Client: My target is a DUF86 domain-containing protein from Flavobacteriales: MEIDKNLFRLEHIAENIERIENLIKILHSFDNFERKWIESEAMIQCFEIIGEAANHISEDLKGKYPEVAWNEIRGMRNYISHEYFGLQLDSLWDAAINDIPILKKQILKIKSDLTTKS

My starting nanobody, numbered sequentially like the target, is: EVQLVESGGGLVQAGGFLRLSCELRGSTSRIRGMAWFRQAPGKEREFVAGMGIYTVYAEFVKGRFTISRDNAKSTVYLQMSSLKPEDTAIYFCARAKLSLYLRRPENIDYWGRGTQVTVSS

Predicted complex (target, then binder):
């Protein structure tokens, strides 16, 4: 039951990572990302959903994977929820390019560990 | 090659203010994953403020410092106010490899030489 809830949240994170990857493919560049406000709003929403899902993962599981930036991801979600207009789009694009691939590998490893435990 | 050049340090009385600057040289046209750390004598280097996807501050800052940037000048600032003697330290500009890991010194790929801030009582 806790494992099922954690897996649900990990799948939700992975889905939104894939959406970020698709947005990068569509946009190709920061210049396009900056100009296309619909796609930038979609990117921001993906980051917020990732943060929300990560926040609901159990503290026990988070403790097993300290290499994941759990606290920083929670801070990001809280910031988007309360300080939206302070977001730096160039920093968000850089995170999508550089941080998200690392998070993807981390999330997929955790999912694999949980599903091969038996 | 990336270089970080700090300036703006100095001696100030308690309650005073300073603005630190960090110019990023030899980099791309964008600032990303920038932070300020500080180190007092005999202590470990500690996180002060960072600017990645959003701004983040160490708890001890309590609204006294503000980080900002000027992309046209490739410069990050730390506006310091209500300075206390315990703020005395060498302040280092830092650039992180990954924006989500600003607080982690092992994620820093470039350090500035540091600028001294001394707050007298």
């Amino acid at each position: 039951m806790e494992i099922d809830k954690n897996l649900f949240r990990l799948e939700h994170i992975a889905e939104n990572i894939e959406r970020i990857e698709n947005l990068i493919k569509i946009l190709h560049s920061f210049d396009n990302f900056e100009r296309k406000w619909i796609e930038s709003e979609a990117m921001i929403q993906c980051f917020e959903i990732i943060g929300e899902a990560a926040n609901h993962i159990s503290e026990d599981l988070k403790g097993k994977y300290p290499e994941v930036a759990w606290n920083e991801i929670r801070g990001m979600r809280n910031y988007i929820s309360h300080e939206y207009f302070g977001l730096q789009l160039d920093s968000l694009w850089d995170a999508a390019i550089n941080d998200i691939p690392i998070l993807k590998k981390q999330i997929l490893k955790i999912k694999s560990d949980l599903t091969t435990k038996s | 090659e990336v270089q970080l050049v700090e300036s703006g340090g100095g001696l100030v009385q308690a309650g005073g203010f300073l603005r630190l600057s960090c110019e990023l040289r030899g980099s791309t046209s964008r600032i990303r994953g920038m932070a300020w750390f500080r180190q007092a004598p005999g202590k470990e280097r500690e996180f002060v403020a960072g600017m990645g996807i959003y701004t983040v501050y160490a708890e001890f800052v309590k609204g006294r410092f503000t980080i900002s940037r000027d992309n046209a000048k490739s410069t990050v600032y730390l506006q310091m106010s209500s300075l206390k003697p315990e703020d005395t330290a060498i302040y280092f500009c830092a650039r992180a490899k990954l924006s989500l890991y600003l607080r982690r010194p092992e994620n820093i790929d470039y350090w500035g030489r540091g600028t001294q801030v001394t707050v007298s009582s």

Consultant: The structures and binding effects here may be plausible, but all are computed rather than measured.

Client: What does R30Y+R103H do?

Consultant: It is predicted to be neutral, so the baseline stays. In CDR1, Arg30 lies against the target's Phe30 and Asp90, while tyrosine keeps only Asp90. In CDR3, histidine hydrogen-bonds to the target's Glu72, which Arg103 only grazes. The binder's framework Arg69 also loses a hydrogen bond to target Ser91, so gains and losses may cancel.

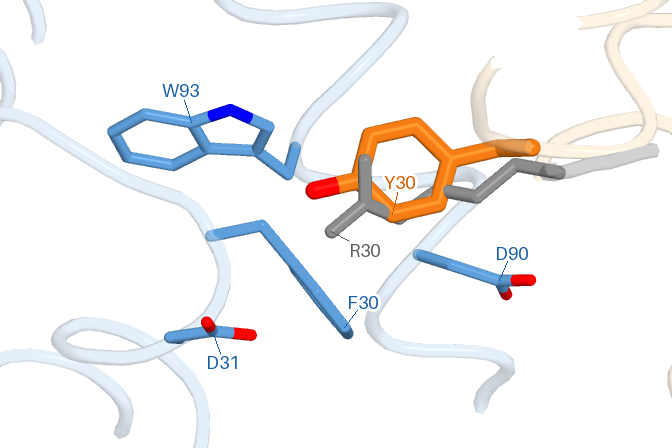
R30Y, with the old side chain in gray, the new one in orange, and target residues Phe30, Asp31, Asp90 and Trp93 in blue. Only one of the repeated predictions is pictured each time, with dashes for its possible hydrogen bonds; a bond that most other predictions lack is treated as absent in the text.

Client: How about R32T+E106D?

Consultant: This mutant scores above the baseline and replaces it. Threonine at CDR1 position 32 touches the target's Asp94, as arginine does, and neither acid at CDR3 position 106 makes a lasting contact. Binder Arg69 loses its bond to target Ser91 here too. A compact polar residue may fit better beside Asp94, but the contacts do not clearly explain the gain.

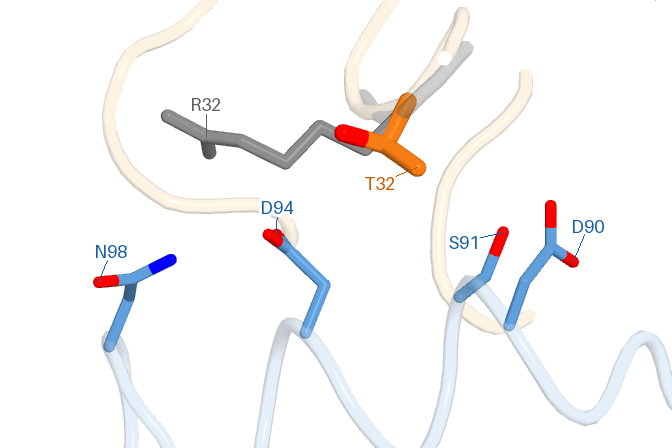
R32T beside target residues Asp90, Ser91, Asp94 and Asn98.

Client: And S99N+R104N, both in CDR3?

Consultant: It underperforms in silico and is dropped. Asn99 preserves the binder's backbone hydrogen bond to the target's Asp99. However, Arg104 donates hydrogen bonds to the backbone of target Pro66 and Val68, and the shorter asparagine makes no stable contact. Binder Tyr101 also loses its bond to target Ala69. A looser hold on that loop may outweigh gains elsewhere, including a salt bridge from binder Arg30 to target Asp94.

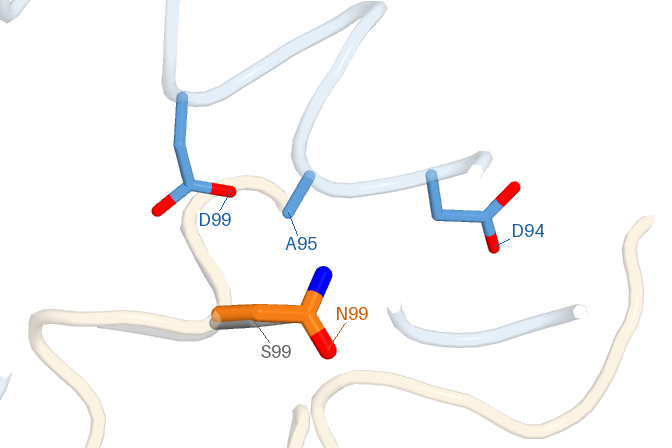
S99N with target residues Asp94, Ala95 and Asp99.

Client: What happens with Y54L+L98T?

Consultant: The pair is predicted to impair binding severely. In CDR2, Tyr54 covers the target's Gly75, Met76 and Tyr79 and hydrogen-bonds to the backbone of Glu72. Leucine stays on that helix but loses the bond and Met76. In CDR3, Thr98 keeps leucine's contacts with target Asn98, Asp99 and Ile102 and adds a hydrogen bond to Asp99. Losing the tyrosine seems the likelier cost, though binder Tyr101 also gives up both bonds to the target's backbone.

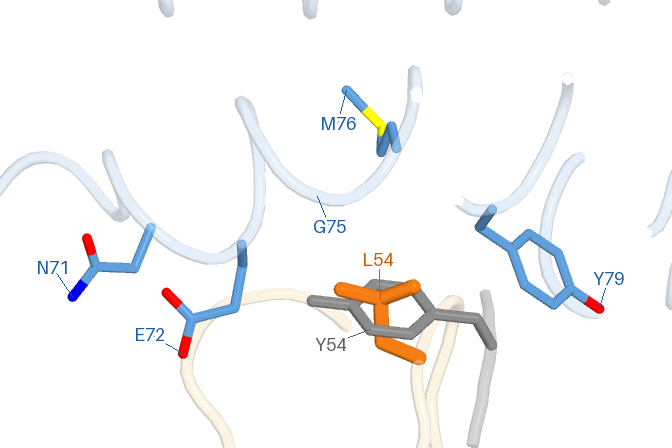
Y54L among target residues Glu72, Gly75, Met76 and Tyr79.

Client: What if the combination is Y54L+K97G?

Consultant: That scores far below the baseline, and no reliable binding arrangement emerges. Lys97 in CDR3 only brushes the target's Asn98, although glycine could make the loop floppier. Two large setbacks sharing Y54L suggest that the ring and hydroxyl matter, without isolating that mutation.

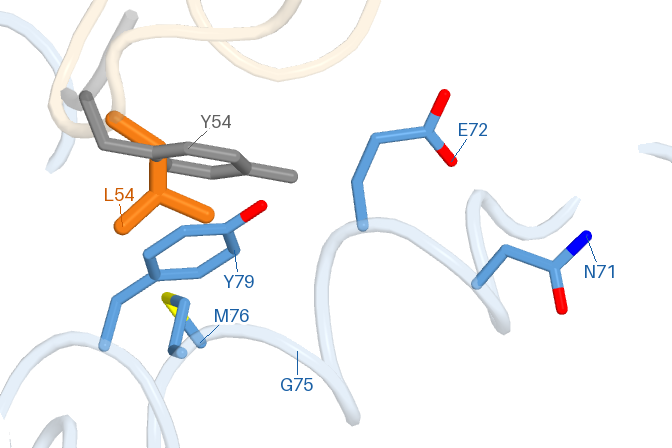
Y54L with target residues Asn71, Glu72, Gly75, Met76 and Tyr79.

Client: How does L98P+S99T fare?

Consultant: It scores about level with the baseline, which is retained. Of Leu98's three target partners, proline keeps only Ile102. Thr99 keeps the backbone bond to the target's Asp99 and adds another hydrogen bond to it, perhaps compensating. This stretch of CDR3 appears to tolerate some variation.

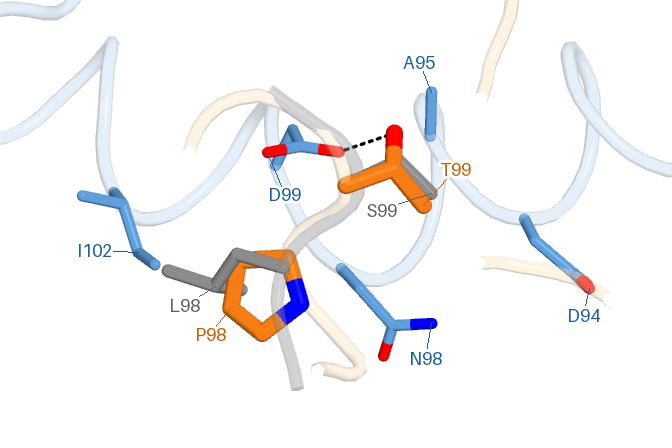
L98P+S99T near target residues Asn98, Asp99 and Ile102.

Client: What about K97R+S99A?

Consultant: It is predicted to be beneficial and becomes the baseline. Arg97 rests against the target's Asn98, which lysine hardly reaches. Ala99 retains the backbone bond to target Asp99, so the serine hydroxyl looks dispensable. In CDR1, Arg30 gains a salt bridge to target Asp94, and Thr32 gains contact with Ser91. The binder may sit more snugly along this helix, though either mutation could be responsible.

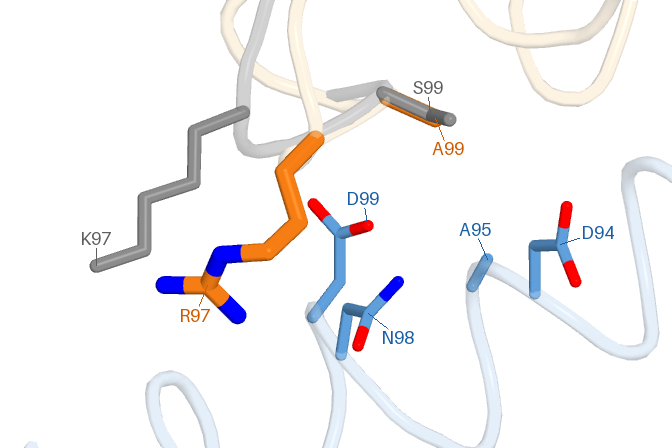
K97R+S99A alongside target residues Asp94, Ala95, Asn98 and Asp99.

Client: What is the prediction for T32D+L100S?

Consultant: It is strongly deleterious in silico, leaving the binder without a dependable modelled position. In the baseline, Thr32 touches the target's Asp90 and Ser91 and hydrogen-bonds to Asp94, so aspartate would put negative charge between two acids. Leu100 in CDR3 nestles against target Glu72, Ile73 and Asp99, a space serine would probably leave underfilled.

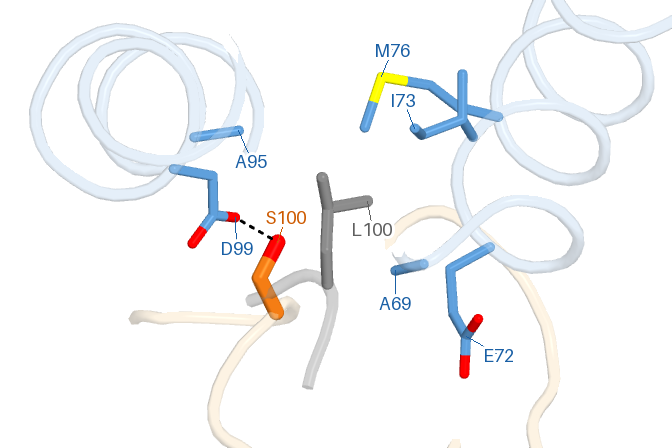
L100S amid target residues Glu72, Ile73, Met76 and Asp99.

Client: And T32Y+I53L?

Consultant: This mutant falls far below the baseline. Tyr32 reaches the target's Ala95 and hydrogen-bonds to Asp99, but gives up Asp90, Ser91 and the bond to Asp94. Binder Arg30 loses Asp90 too. In CDR2, Leu53 keeps isoleucine's nonpolar contacts with target Met76 and Ala95 and adds Leu92. The bulky ring may displace CDR1, and the new contacts evidently do not compensate.

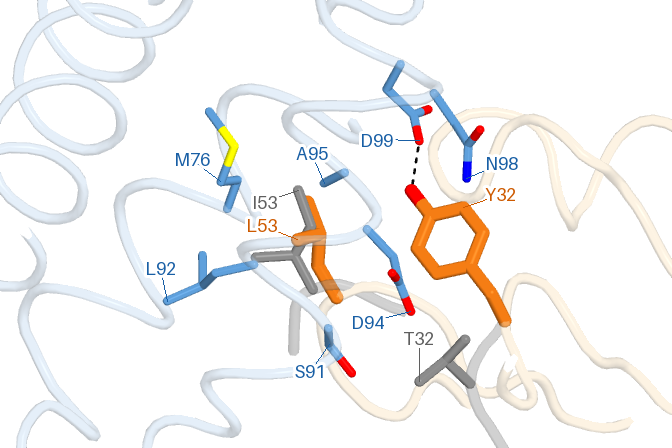
T32Y+I53L with target residues Met76, Leu92, Asp94, Ala95 and Asp99.

Client: What do T55P+V56Q do in CDR2?

Consultant: Together they are predicted to improve binding, and both enter the baseline. Thr55 only skims the target's Tyr79, whereas proline settles against it. Gln56 comes just within reach of target Glu72, where valine has no lasting contact. Proline suits aromatic faces and may also stiffen the loop beside Tyr54, although its contribution is not separated from glutamine's.

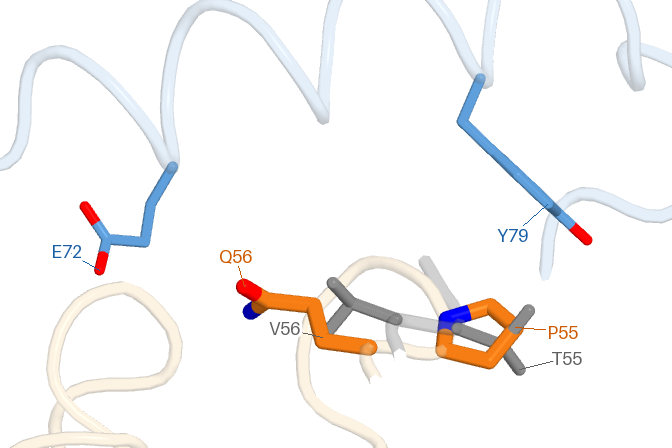
T55P+V56Q next to target residues Glu72 and Tyr79.

Client: How about Y54F+L100N?

Consultant: It underperforms badly in silico, with no trustworthy model of the complex. Phenylalanine keeps the ring but lacks the hydroxyl for bonding to the backbone of target Glu72. Asparagine puts a polar amide where Leu100 lies against target Glu72 and Asp99. Either loss could be responsible.

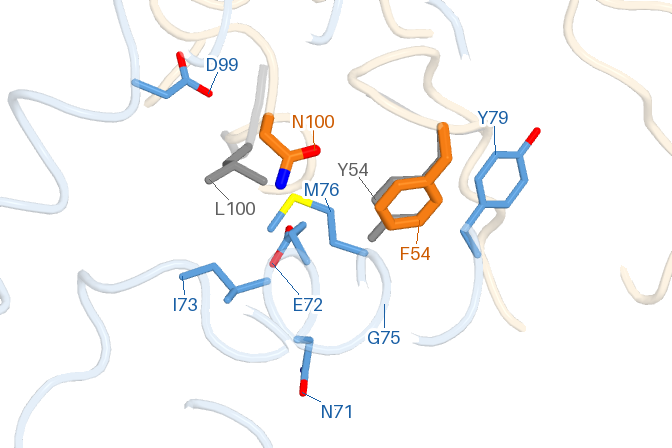
Y54F+L100N around target residues Glu72, Met76, Tyr79 and Asp99.

Client: What comes of T32S+Y101L?

Consultant: The mutant scores below the baseline. Tyr101 in CDR3 hydrogen-bonds to the target's Gln106 and the backbone of Glu67 and Ala69, while leucine merely touches Ala69. Ser32 stays against target Ser91 and Asp94 but loses the hydrogen bond and the Asp90 contact. Both positions shed polar interactions, which plausibly explains the decline.

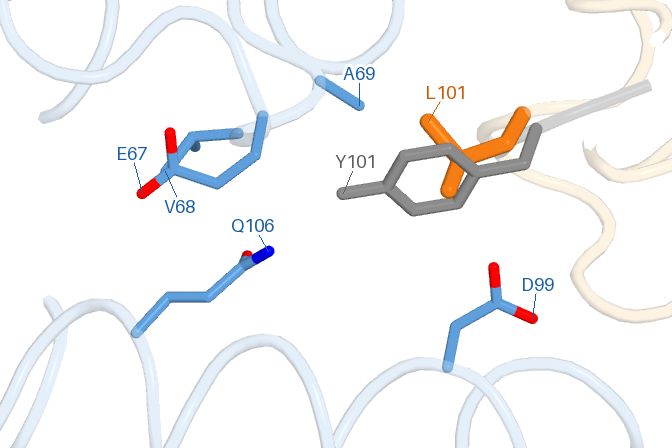
Y101L facing target residues Glu67, Ala69 and Gln106.

Client: And T32D+R97L?

Consultant: That is predicted to be highly deleterious. Asp32 sits close to the target's Asp94, replacing a hydrogen bond with likely repulsion, and Leu97 loses arginine's contact with target Asn98. The binder seems to shift: Ile53 gains a backbone bond to target Gln88, while Leu100 leaves Glu72 and Tyr101 loses its bond to Glu67.

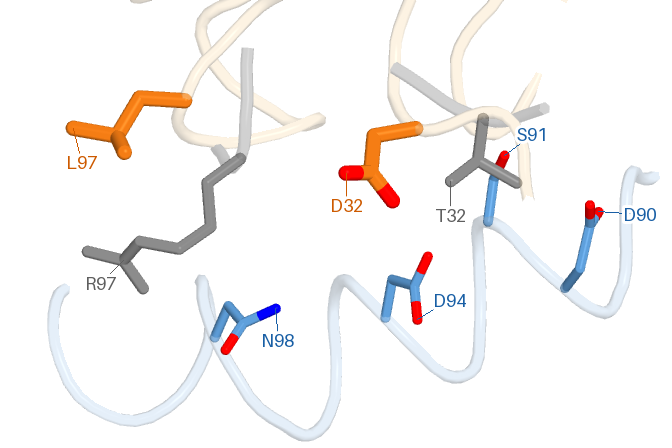
T32D+R97L opposite target residues Asp90, Ser91, Asp94 and Asn98.

Client: What about Y101D+R104L?

Consultant: It scores far below the baseline. Asp101 gains a backbone bond to the target's Asp99, but loses tyrosine's hydrogen bonds and brings negative charge near target Glu72. Arg104 only grazes the target's Pro66 to Ala69 loop and Glu72 in this baseline, and leucine makes no lasting contact. Adding an acid while removing a positive charge probably suits this acidic patch poorly.

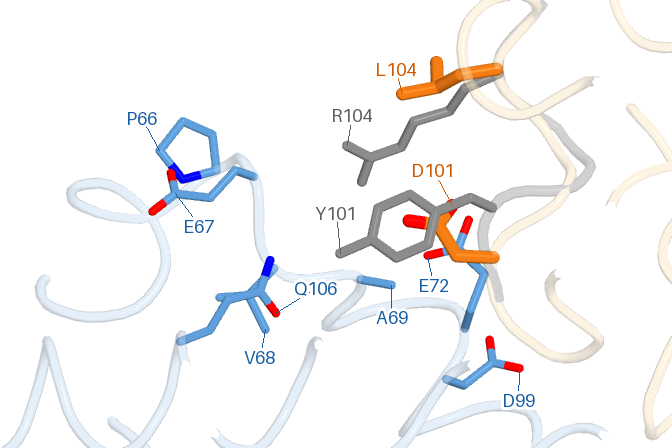
Y101D+R104L by target residues Pro66, Glu67, Ala69, Glu72 and Gln106.

Client: How does R30L+L100I compare?

Consultant: It is predicted to impair binding greatly. Leu30 loses arginine's contacts with the target's Phe30 and Asp90, and its salt bridge to Asp94. Ile100 holds on to target Asp99 but leaves Glu72, and neighboring Tyr101 loses its bond to target Glu67. Since the earlier Tyr30 mutant is neutral, charge at position 30 may not be the whole story. Isoleucine's branching near the backbone could also fit poorly.

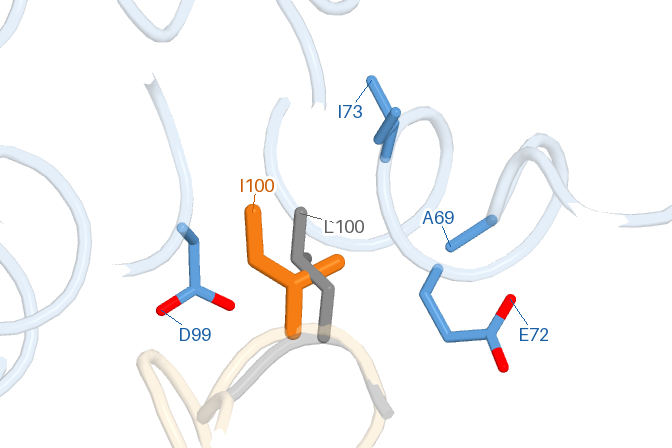
L100I with target residues Ala69, Glu72, Ile73 and Asp99.

Client: And T32R+R97K?

Consultant: Restoring these starting residues underperforms by a wide margin in silico. Arg32 touches the target's Asp94 and makes a backbone bond to Ser91, but lacks threonine's hydrogen bond to Asp94. Lys97 loses target Asn98, and framework Arg69 loses its bond to target Gln88. This supports keeping Thr32 and Arg97 as a pair, and suggests that positive charge alone is not enough beside Asp94.

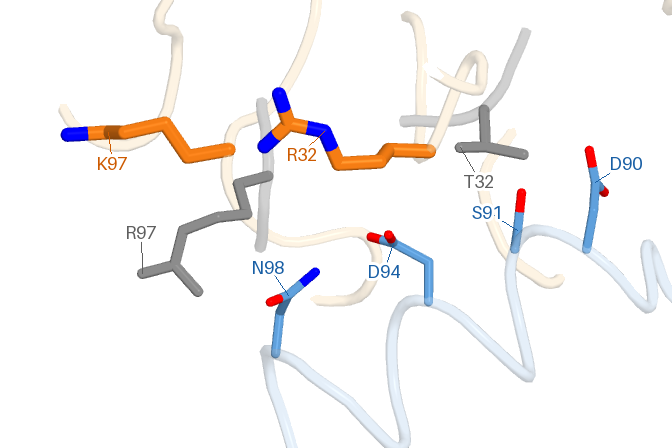
T32R+R97K near target residues Asp90, Ser91, Asp94 and Asn98.

Client: Which design is best overall?

Consultant: The one carrying R32T+T55P+V56Q+K97R+S99A+E106D. It scores far above the starting nanobody, and its interface is predicted with confidence.

Its sequence is: EVQLVESGGGLVQAGGFLRLSCELRGSTSRITGMAWFRQAPGKEREFVAGMGIYPQYAEFVKGRFTISRDNAKSTVYLQMSSLKPEDTAIYFCARARLALYLRRPDNIDYWGRGTQVTVSS

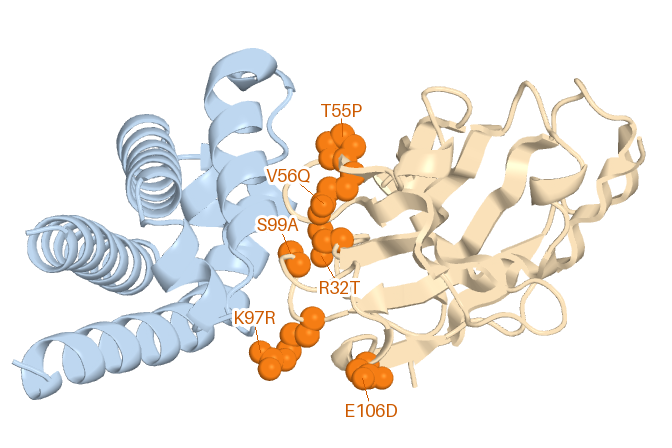
The final complex, with the target in pale blue, the binder in pale orange, and side chains that differ from the start as orange spheres.

Client: So what does this target want from a binder?

Consultant: The predictions favor hydrogen-bond donors and well-fitted nonpolar groups against a largely acidic surface, though paired mutations make individual roles inferences.

In CDR2, they favor Tyr54 bonding to the backbone of target Glu72, flanked by nonpolar Ile53 against Met76 and Pro55 against Tyr79. In CDR3, they favor Arg97 reaching target Asn98, leucine's shape at position 100, and Tyr101 bonding to the target's loop and Gln106. Positions 98 and 99 look more forgiving, with the binder's backbone at 99 and 100 holding target Asp99. Around target Asp90 and Asp94, they favor compact, polar Thr32, supported by salt bridges from Arg30 and framework Arg69.

The modelled results argue against acids at binder positions 32 and 101, bulky residues at 32, replacing Leu100, and removing the hydroxyl-bearing rings of Tyr54 and Tyr101.